# Side-chain edits in a nanobody directed at a bacterial MoaD/ThiS protein

The target was a bacterial protein of the MoaD/ThiS family, whose members are small sulfur carriers with a ubiquitin-like fold.

Target sequence: MMRLTIKLFGPQAAAAACDTVEVELDDDKATCRDLRLALAQACPAVAQTLDASRFAVNCELVDEDHPVEARDEIALIGMVSGG

Starting nanobody: QVQLQESGGGLVQPGGSLRLSCAASGSPADIYYTGWYRQDPGKGRELVALIDREGNQFYAGSVKGRFTISRDNAKNTVYLEMSSLKPEDTAVYYCNARQSLPGGGEEEFWGQGTQVTVSS

The predicted pose of the binder on its target:
């Protein structure tokens, strides 16, 4: 089990009423795709906007296959696919 | 209503540098993201760099280490400092801003674009 902290911004942070969300992942499923699924369960308030969001890992905007590790600084960036 | 004006594009040789500017006017309060996208002919817009209200910076992997996004709040202007430019950086660069609306919605604004051409 790996515990990750995800920083939220803007309307997503407001919807969750918090600036961060903690999620747990199996070490075997350590990609942003896995992180997206875990975040939807841990924070239903952002679930409907997750498909339109991207992750940043250590200040780099990444795709769904990007690996994540316990020491990573992770942010959810909303509305990057909009418009 | 927010209006965005890009400037600073041009023709530069490989290895060169440019600074793009995005000046916001109108009612720029409650902008929580400002960013740069770029677009090749016939393709969609690619997010290049993003800055939030707190000054946290995020970059596409292809430009990290070469481009720097920054903001001057006094001028309501966001900059993209581009260095070590490569031919694959050639694109129209668009400024984008996200603004929170009264009542809980949000709105997105785009500039008109500025051409960057990297060619020998």
């Amino acid at each position: 089990m790996m515990r990750l902290t995800i920083k939220l911004f803007g309307p997503q942070a407001a919807a969750a009423a918090c600036d961060t969300v903690e999620v747990e992942l199996d070490d075997d499923k350590a990609t942003c795709r896995d992180l997206r699924l875990a975040l939807a369960q841990a924070c239903p308030a952002v679930a409907q906007t997750l498909d339109a969001s991207r992750f940043a890992v250590n200040c780099e905007l990444v795709d769904e296959d990007h690996p994540v590790e316990a020491r990573d600084e992770i942010a959810l960036i909303g509305m990057v696919s909009g418009g | 209503q927010v209006q965005l004006q890009e400037s600073g594009g041009g023709l530069v040789q490989p290895g060169g540098s440019l600074r793009l500017s995005c000046a916001a006017s109108g009612s720029p309060a409650d902008i929580y993201y400002t960013g740069w996208y770029r677009q090749d002919p016939g393709k969609g817009r690619e997010l290049v760099a993003l800055i939030d209200r707190e000054g946290n910076q995020f970059y596409a992997g292809s430009v990290k280490g070469r481009f720097t996004i920054s903001r001057d709040n006094a001028k309501n202007t966001v900059y993209l400092e581009m260095s070590s430019l490569k031919p694959e950086d050639t694109a129209v660069y668009y400024c984008n801003a996200r603004q929170s609306l009264p009542g809980g919605g949000e709105e997105e604004f785009w500039g008109q674009g500025t051409q960057v051409t990297v060619s020998s």

Residues are numbered sequentially along each chain, without an antibody numbering scheme. The target site comprised strand residues Lys7, Ala56, Ile77 and Gly78, helical Pro11, and loop residues Phe9, Gly10, Asn58 to Leu61, Met79 and Val80. In the starting design, CDR1 lay against the target's Phe9 to Pro11, CDR2 extended from Lys7 across Ile77 to Leu61, and CDR3 reached Pro11 and Met79.

All structures, and all verdicts on whether binding rose, fell or held, came from computation rather than experiment. Each trial was compared with the parent, the best design up to that point. Edited residues always belong to the nanobody.

## Tyr59→Met

The CDR2 edit Tyr59→Met was predicted to be severely damaging. Tyr59 had formed backbone-to-backbone hydrogen bonds with the target's Cys59 and Leu61, whereas the variant had no reliable pose. Methionine can make the same backbone bonds, so the contacts did not explain the loss, and any role of the side chain was presumably indirect.

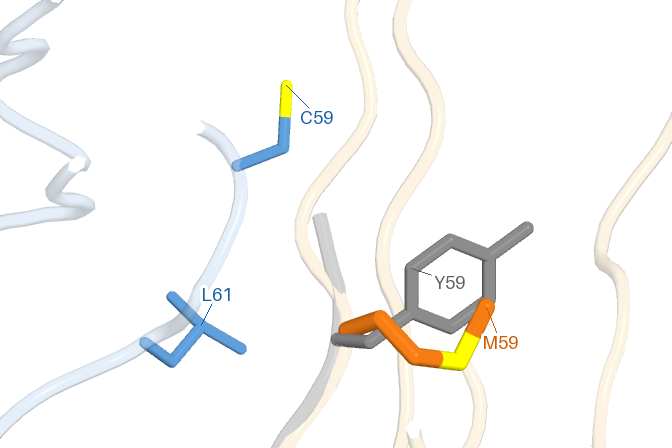
Tyr59→Met laid onto the parent's pose, with the old side chain in gray, the new one in orange, and target residues Cys59 and Leu61 in blue. The close-ups each come from a single predicted structure, whose polar contacts are dashed; the discussion ignores those that don't recur across predictions.

## Asp52→Arg and Asn56→Leu

With Asp52→Arg and Asn56→Leu in CDR2, the nanobody was far less likely to bind, by the model. Asp52 had rested against the target's Phe9 and Asn56 had grazed Lys7, but the variant could not be placed with confidence. A long, positive arginine may have fitted poorly beside Phe9 and near Lys7, although the leucine could also have contributed.

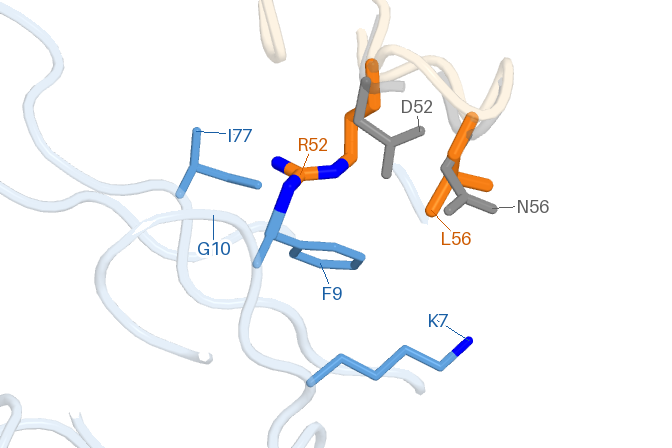
Asp52→Arg and Asn56→Leu, with target residues Lys7, Phe9, Gly10 and Ile77.

## Phe58→Gly

Phe58→Gly, also in CDR2, was predicted to do major damage. The ring had covered a hydrophobic patch formed by the target's Ala56, Cys59, Leu61, Ala75 and Ile77, and without it no dependable pose emerged. Glycine offers nothing to bury there and makes the backbone more flexible, either of which could account for the result.

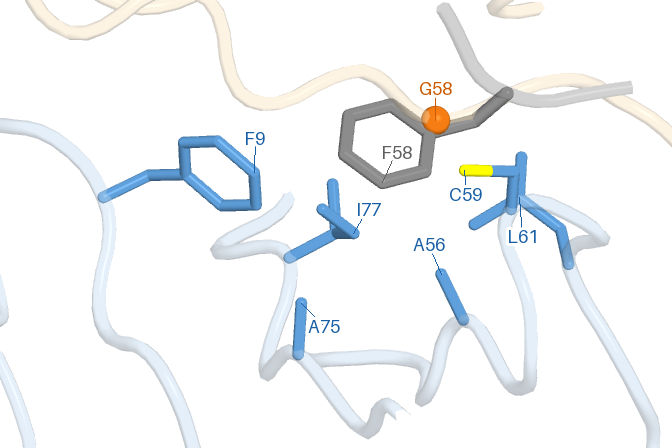
Phe58→Gly, with target residues Phe9, Ala56, Cys59, Leu61, Ala75 and Ile77.

## Arg98→Ala and Ser100→Asn

Combining Arg98→Ala and Ser100→Asn in CDR3 made binding less likely, by the model. Arg98 had lain against the target's Met79 and hydrogen-bonded to its backbone, while alanine held no stable contact. Position 100 only brushed Pro11 in either form, and the nanobody's Phe58 lost contact with target Cys59. Removing the arginine was the more plausible cause, though it was not tested alone.

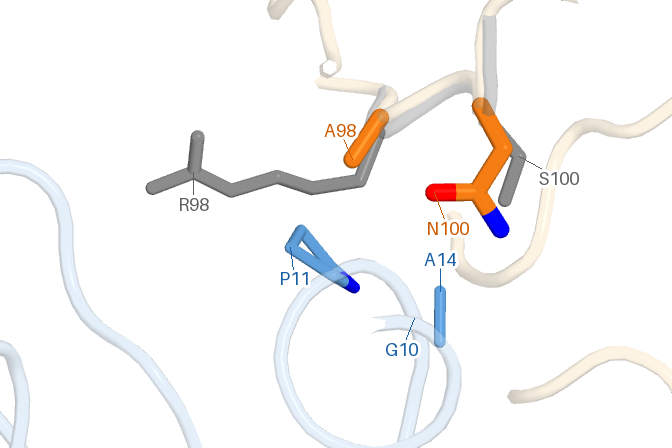
Arg98→Ala and Ser100→Asn, with the parent laid onto the new pose, and target residues Gly10, Pro11 and Ala14.

## Tyr33→Lys

In CDR1, Tyr33→Lys was predicted to be highly damaging. Tyrosine had packed against the target's Phe9 and Ile77, and the lysine variant yielded no trustworthy complex. Burying a charged amine against these nonpolar side chains would probably cost hydration with little in return.

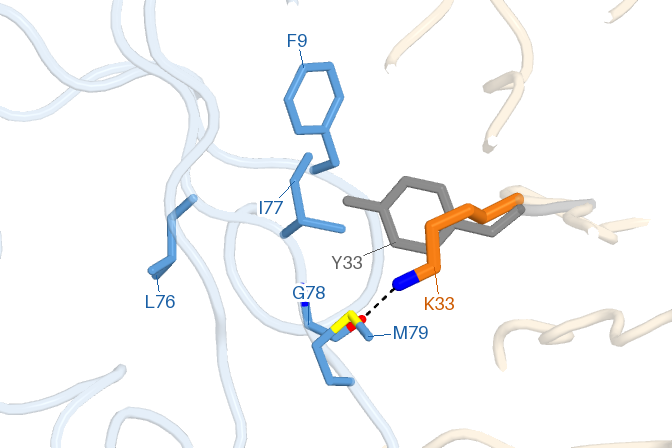
Tyr33→Lys, with target residues Phe9, Leu76, Ile77, Gly78 and Met79.

## Glu54→Tyr and Tyr59→Arg

The CDR2 pair Glu54→Tyr and Tyr59→Arg left the design less likely to bind, by the model. Glu54's salt bridge with the target's Lys7 disappeared, and tyrosine found no lasting contact in its place. Arg59 kept the backbone bonds to target Cys59 and Leu61, but framework Lys64 lost its hydrogen bond to the backbone of target Asn58. Either loss may have mattered.

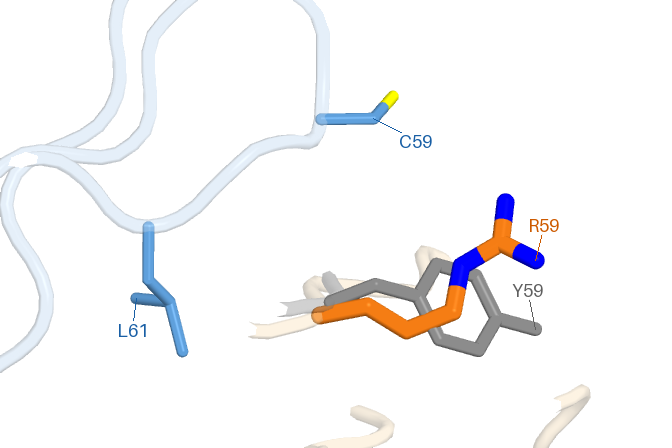
Tyr59→Arg, with target residues Cys59 and Leu61.

## Asp52→Ser

The single CDR2 edit Asp52→Ser was predicted to be advantageous. Serine lay against the target's Phe9 as aspartate had, and the nanobody's Asn56 now joined it there, although its Leu50 lost contact with target Ile77. A small, neutral side chain probably suited the aromatic ring better than a carboxylate, which is costly to shield from water. This variant became the parent.

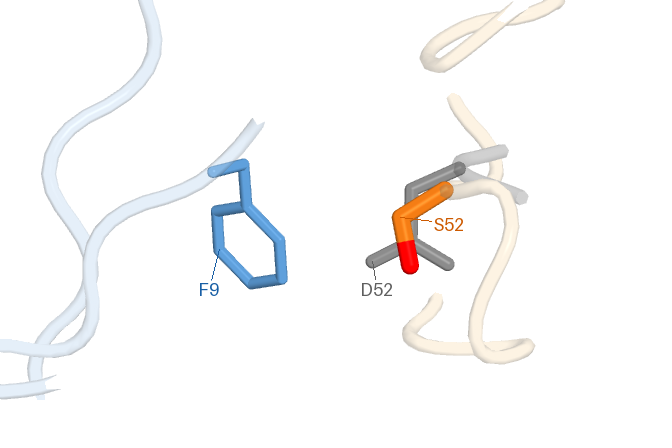
Asp52→Ser, with target residue Phe9.

## Tyr32→Phe and Glu108→Asn

Together, Tyr32→Phe in CDR1 and Glu108→Asn in CDR3 made the nanobody more likely to bind, by the model. Phe32 preserved the packing on the target's Gly10 and Pro11. Glu108 had only skimmed Ser81, whereas Asn108 settled against Val80; meanwhile, the nanobody's Phe58 lost target Leu61. Each edit reduced polarity beside a nonpolar surface, but their contributions could not be separated. Both were carried forward.

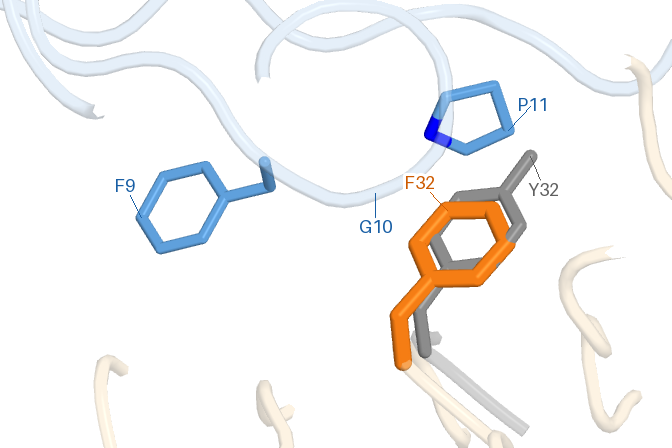
Tyr32→Phe, with target residues Phe9, Gly10 and Pro11.

## Glu106→Ile

A large penalty was predicted for Glu106→Ile in CDR3. In this parent, Glu106 made only glancing contact with the target's Pro11. Isoleucine made no consistent contact, and framework Leu47 lost its packing on target Met79. These small changes hardly explained so large an effect; the glutamate may have helped to maintain the loop's shape.

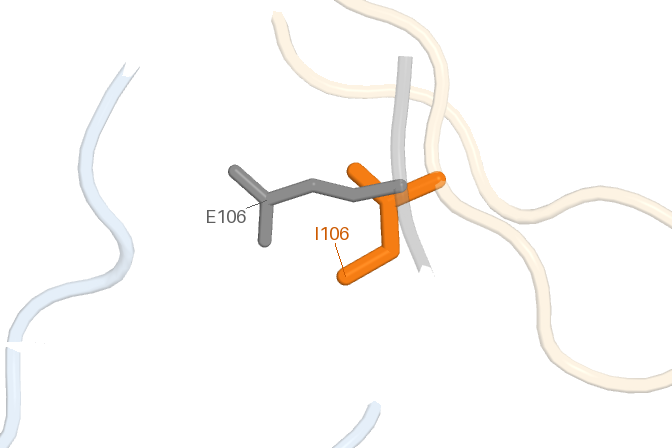
Close-up of Glu106→Ile, with the parent laid onto the new pose and no target residue near enough to be drawn.

## Ser52→Trp and Arg98→Met

Ser52→Trp in CDR2, made with Arg98→Met in CDR3, left binding much less likely, by the model. Ser52 had sat against the target's Phe9, while Arg98 by now hydrogen-bonded to the Gly78 backbone and leaned on Val80. The variant had no convincing pose. Tryptophan may have crowded Phe9, and methionine lacks arginine's hydrogen-bond donors, so either edit could have been responsible.

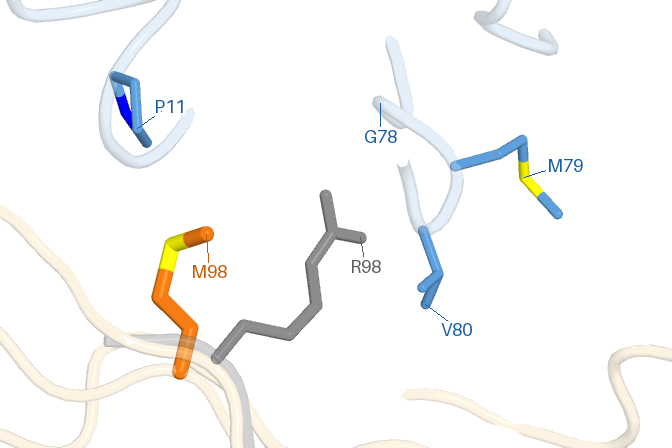
Arg98→Met laid onto the parent's pose, with target residues Pro11, Gly78, Met79 and Val80.

## Tyr33→Met and Phe58→Val

Tyr33→Met in CDR1 and Phe58→Val in CDR2 were predicted to be advantageous as a pair. Met33 kept the contact with the target's Phe9 but gave up Ile77. Val58 retained Ala56 and Ile77, released Phe9 and Ala75, and regained Leu61. The nanobody's Phe32 also reached Phe9. Set beside the earlier lysine and glycine variants, this suggested that these positions needed hydrophobic side chains but not necessarily rings. Both edits entered the parent.

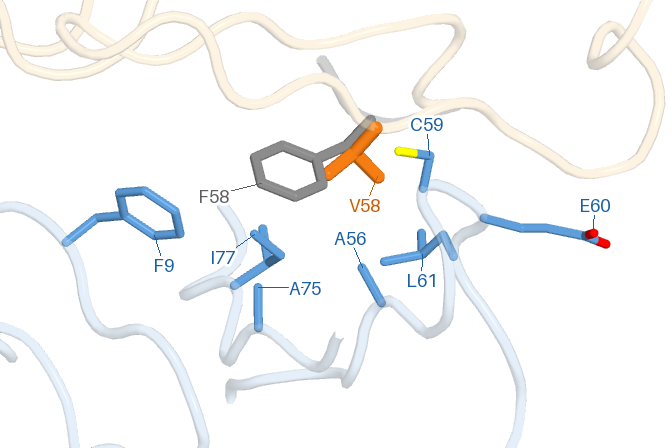
Phe58→Val, with target residues Phe9, Ala56, Cys59, Glu60, Leu61, Ala75 and Ile77.

## Asn108→Tyr

Asn108→Tyr in CDR3 was predicted to be tolerated, with no clear gain. Asn108 was only marginally in contact with the target's Val80 in this parent. Tyrosine packed against it more fully, and the nanobody's Glu106 came to rest on target Pro11. Extra packing at this edge apparently added little, and the parent was retained.

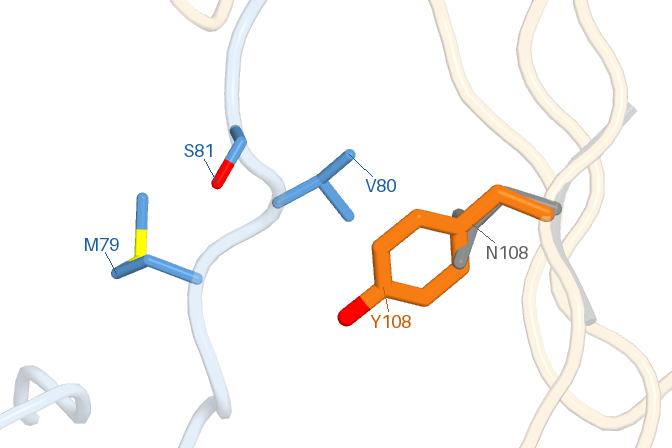
Asn108→Tyr, with target residues Met79, Val80 and Ser81.

## Arg98→Tyr and Gly105→Glu

The CDR3 edits Arg98→Tyr and Gly105→Glu were together predicted to be strongly damaging. Arginine's contacts with the target's Gly78 and Val80 gave way to tyrosine packing on Met79 and bonding to its backbone. Position 105 still just grazed Pro11. Elsewhere, the nanobody's Val58 lost target Ile77 and its Trp110 lost Val80, suggesting that the new hydrogen bond came with a poorer overall fit.

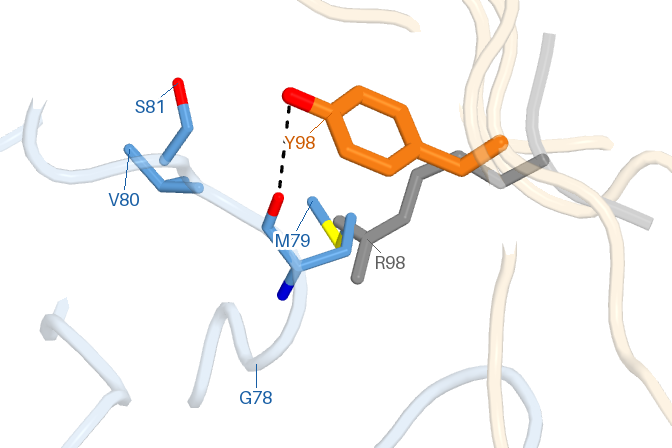
Arg98→Tyr, with target residues Gly78, Met79, Val80 and Ser81.

## Tyr59→Phe and Arg98→Trp

A variant carrying Tyr59→Phe in CDR2 and Arg98→Trp in CDR3 was far less likely to bind, by the model. Phe59 preserved the backbone bonds to the target's Cys59 and Leu61. Trp98 stayed against Val80 but lacked the hydrogen bond to Gly78. The nanobody's Glu106 gained target Pro11, while its Phe32 lost Phe9. The missing bond offered one explanation, although a role for the Tyr59 hydroxyl could not be excluded.

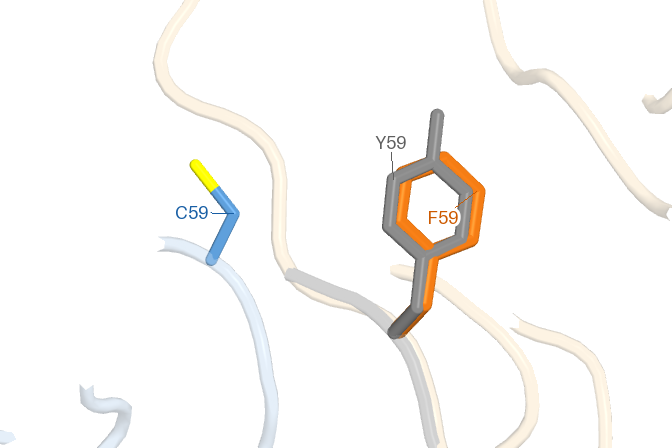
Tyr59→Phe, with target residue Cys59.

## Ser100→Lys and Gly105→Asp

Introducing Ser100→Lys and Gly105→Asp into CDR3 left the design about as likely to bind, by the model. Ser100 had lightly touched the target's Gly10 and Pro11, and lysine packed on Gly10. Asp105, like glycine, scarcely met Pro11. Both charges could probably remain in water at the rim of the interface. Neither edit was kept.

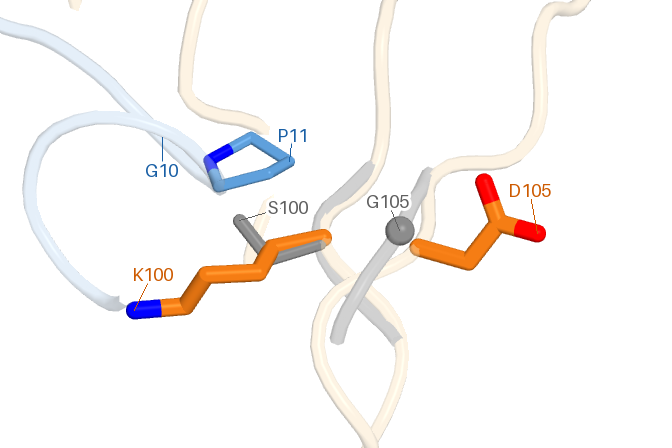
Ser100→Lys and Gly105→Asp, with target residues Gly10 and Pro11.

## Asn96→Asp

At the base of CDR3, Asn96→Asp was predicted to be neutral. The two side chains are similar in shape, and each made only slight contact with the target's Val80, which may be why the added charge mattered little. The parent was unchanged.

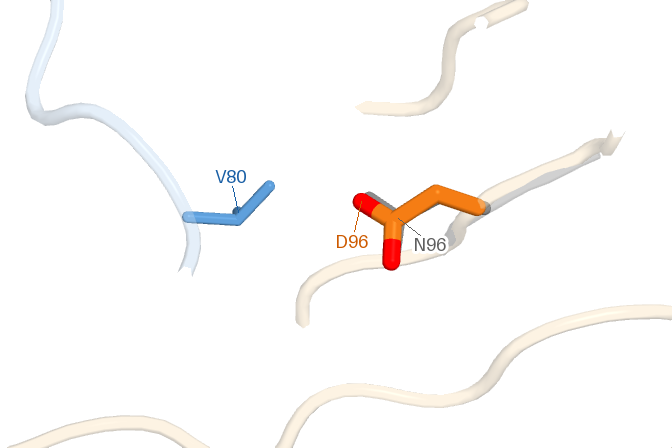
Asn96→Asp, with target residue Val80.

## Phe32→Tyr and Ser100→Ile

Phe32→Tyr in CDR1 with Ser100→Ile in CDR3 was predicted to be tolerated, though no better than the parent. The restored tyrosine covered the target's Phe9, Gly10 and Pro11 just as phenylalanine had, and Ile100 turned faint contacts with Gly10 and Pro11 into packing. Unless the edits offset each other, neither the hydroxyl nor the extra bulk mattered much. The pair was not adopted.

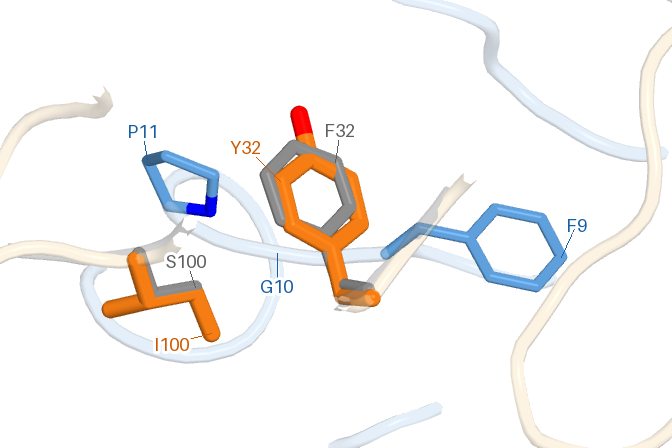
Phe32→Tyr and Ser100→Ile, with target residues Phe9, Gly10 and Pro11.

## Arg98→Leu and Asn108→Asp

For Arg98→Leu and Asn108→Asp in CDR3, the model predicted heavy damage. Leucine held no persistent contact, forfeiting arginine's bond to the target's Gly78 and its packing on Val80. Position 108 exchanged a slight touch on Val80 for a hydrogen bond to Ser81. That bond seemingly could not compensate for the arginine, although the new negative charge may itself have been costly.

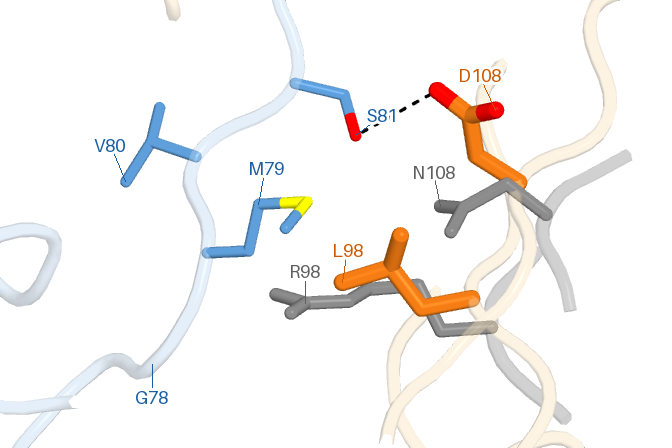
Arg98→Leu and Asn108→Asp, with target residues Gly78, Met79, Val80 and Ser81.

## The resulting design

The best design carried Tyr32→Phe, Tyr33→Met, Asp52→Ser, Phe58→Val and Glu108→Asn. By the model, it was far more likely to bind than the starting nanobody, and its interface was predicted with confidence.

Final sequence: QVQLQESGGGLVQPGGSLRLSCAASGSPADIFMTGWYRQDPGKGRELVALISREGNQVYAGSVKGRFTISRDNAKNTVYLEMSSLKPEDTAVYYCNARQSLPGGGEENFWGQGTQVTVSS

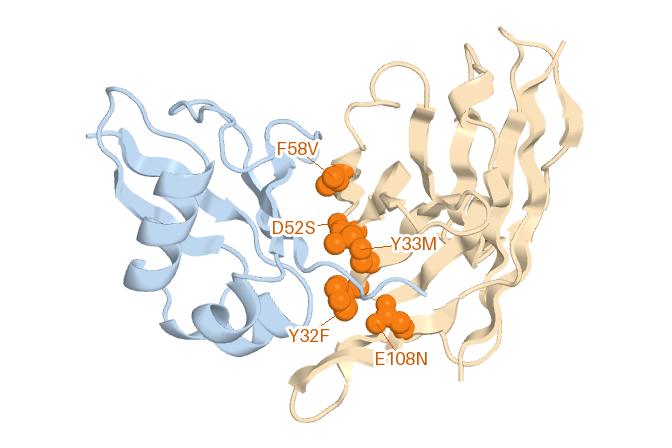
The whole final complex, with the target in pale blue, the nanobody in pale orange, and side chains that differ from the start as orange spheres.

## What the target wants from a binder

The predictions favored uncharged side chains around the target's Phe9: an aromatic ring at nanobody position 32, also covering Gly10 and Pro11, a hydrophobic residue such as methionine at 33, and a small serine at 52, with Asn56 alongside. Position 58 needed a hydrophobic side chain for the target's Ala56, Leu61 and Ile77, and valine sufficed in combination with Met33. Framework Leu47 added packing on target Leu61, as did Tyr37 and Trp110 on target Val80.

Polar anchoring was directed at the target's backbone, through the nanobody's Tyr59 to Cys59 and Leu61, Lys64 to Asn58, and Arg98 to Gly78. Every variant that replaced Tyr59 or Arg98 fared worse in the model, although only Tyr59→Met was tested alone. The predictions also favored keeping Glu106 and, less certainly, Glu54.

They argued against lysine at 33, glycine at 58, isoleucine at 106 and, on the evidence of paired edits, large residues at 52. Peripheral positions 96, 100, 105 and 108 accepted some substitutions, but added packing at that rim brought no predicted gain in binding over the best design.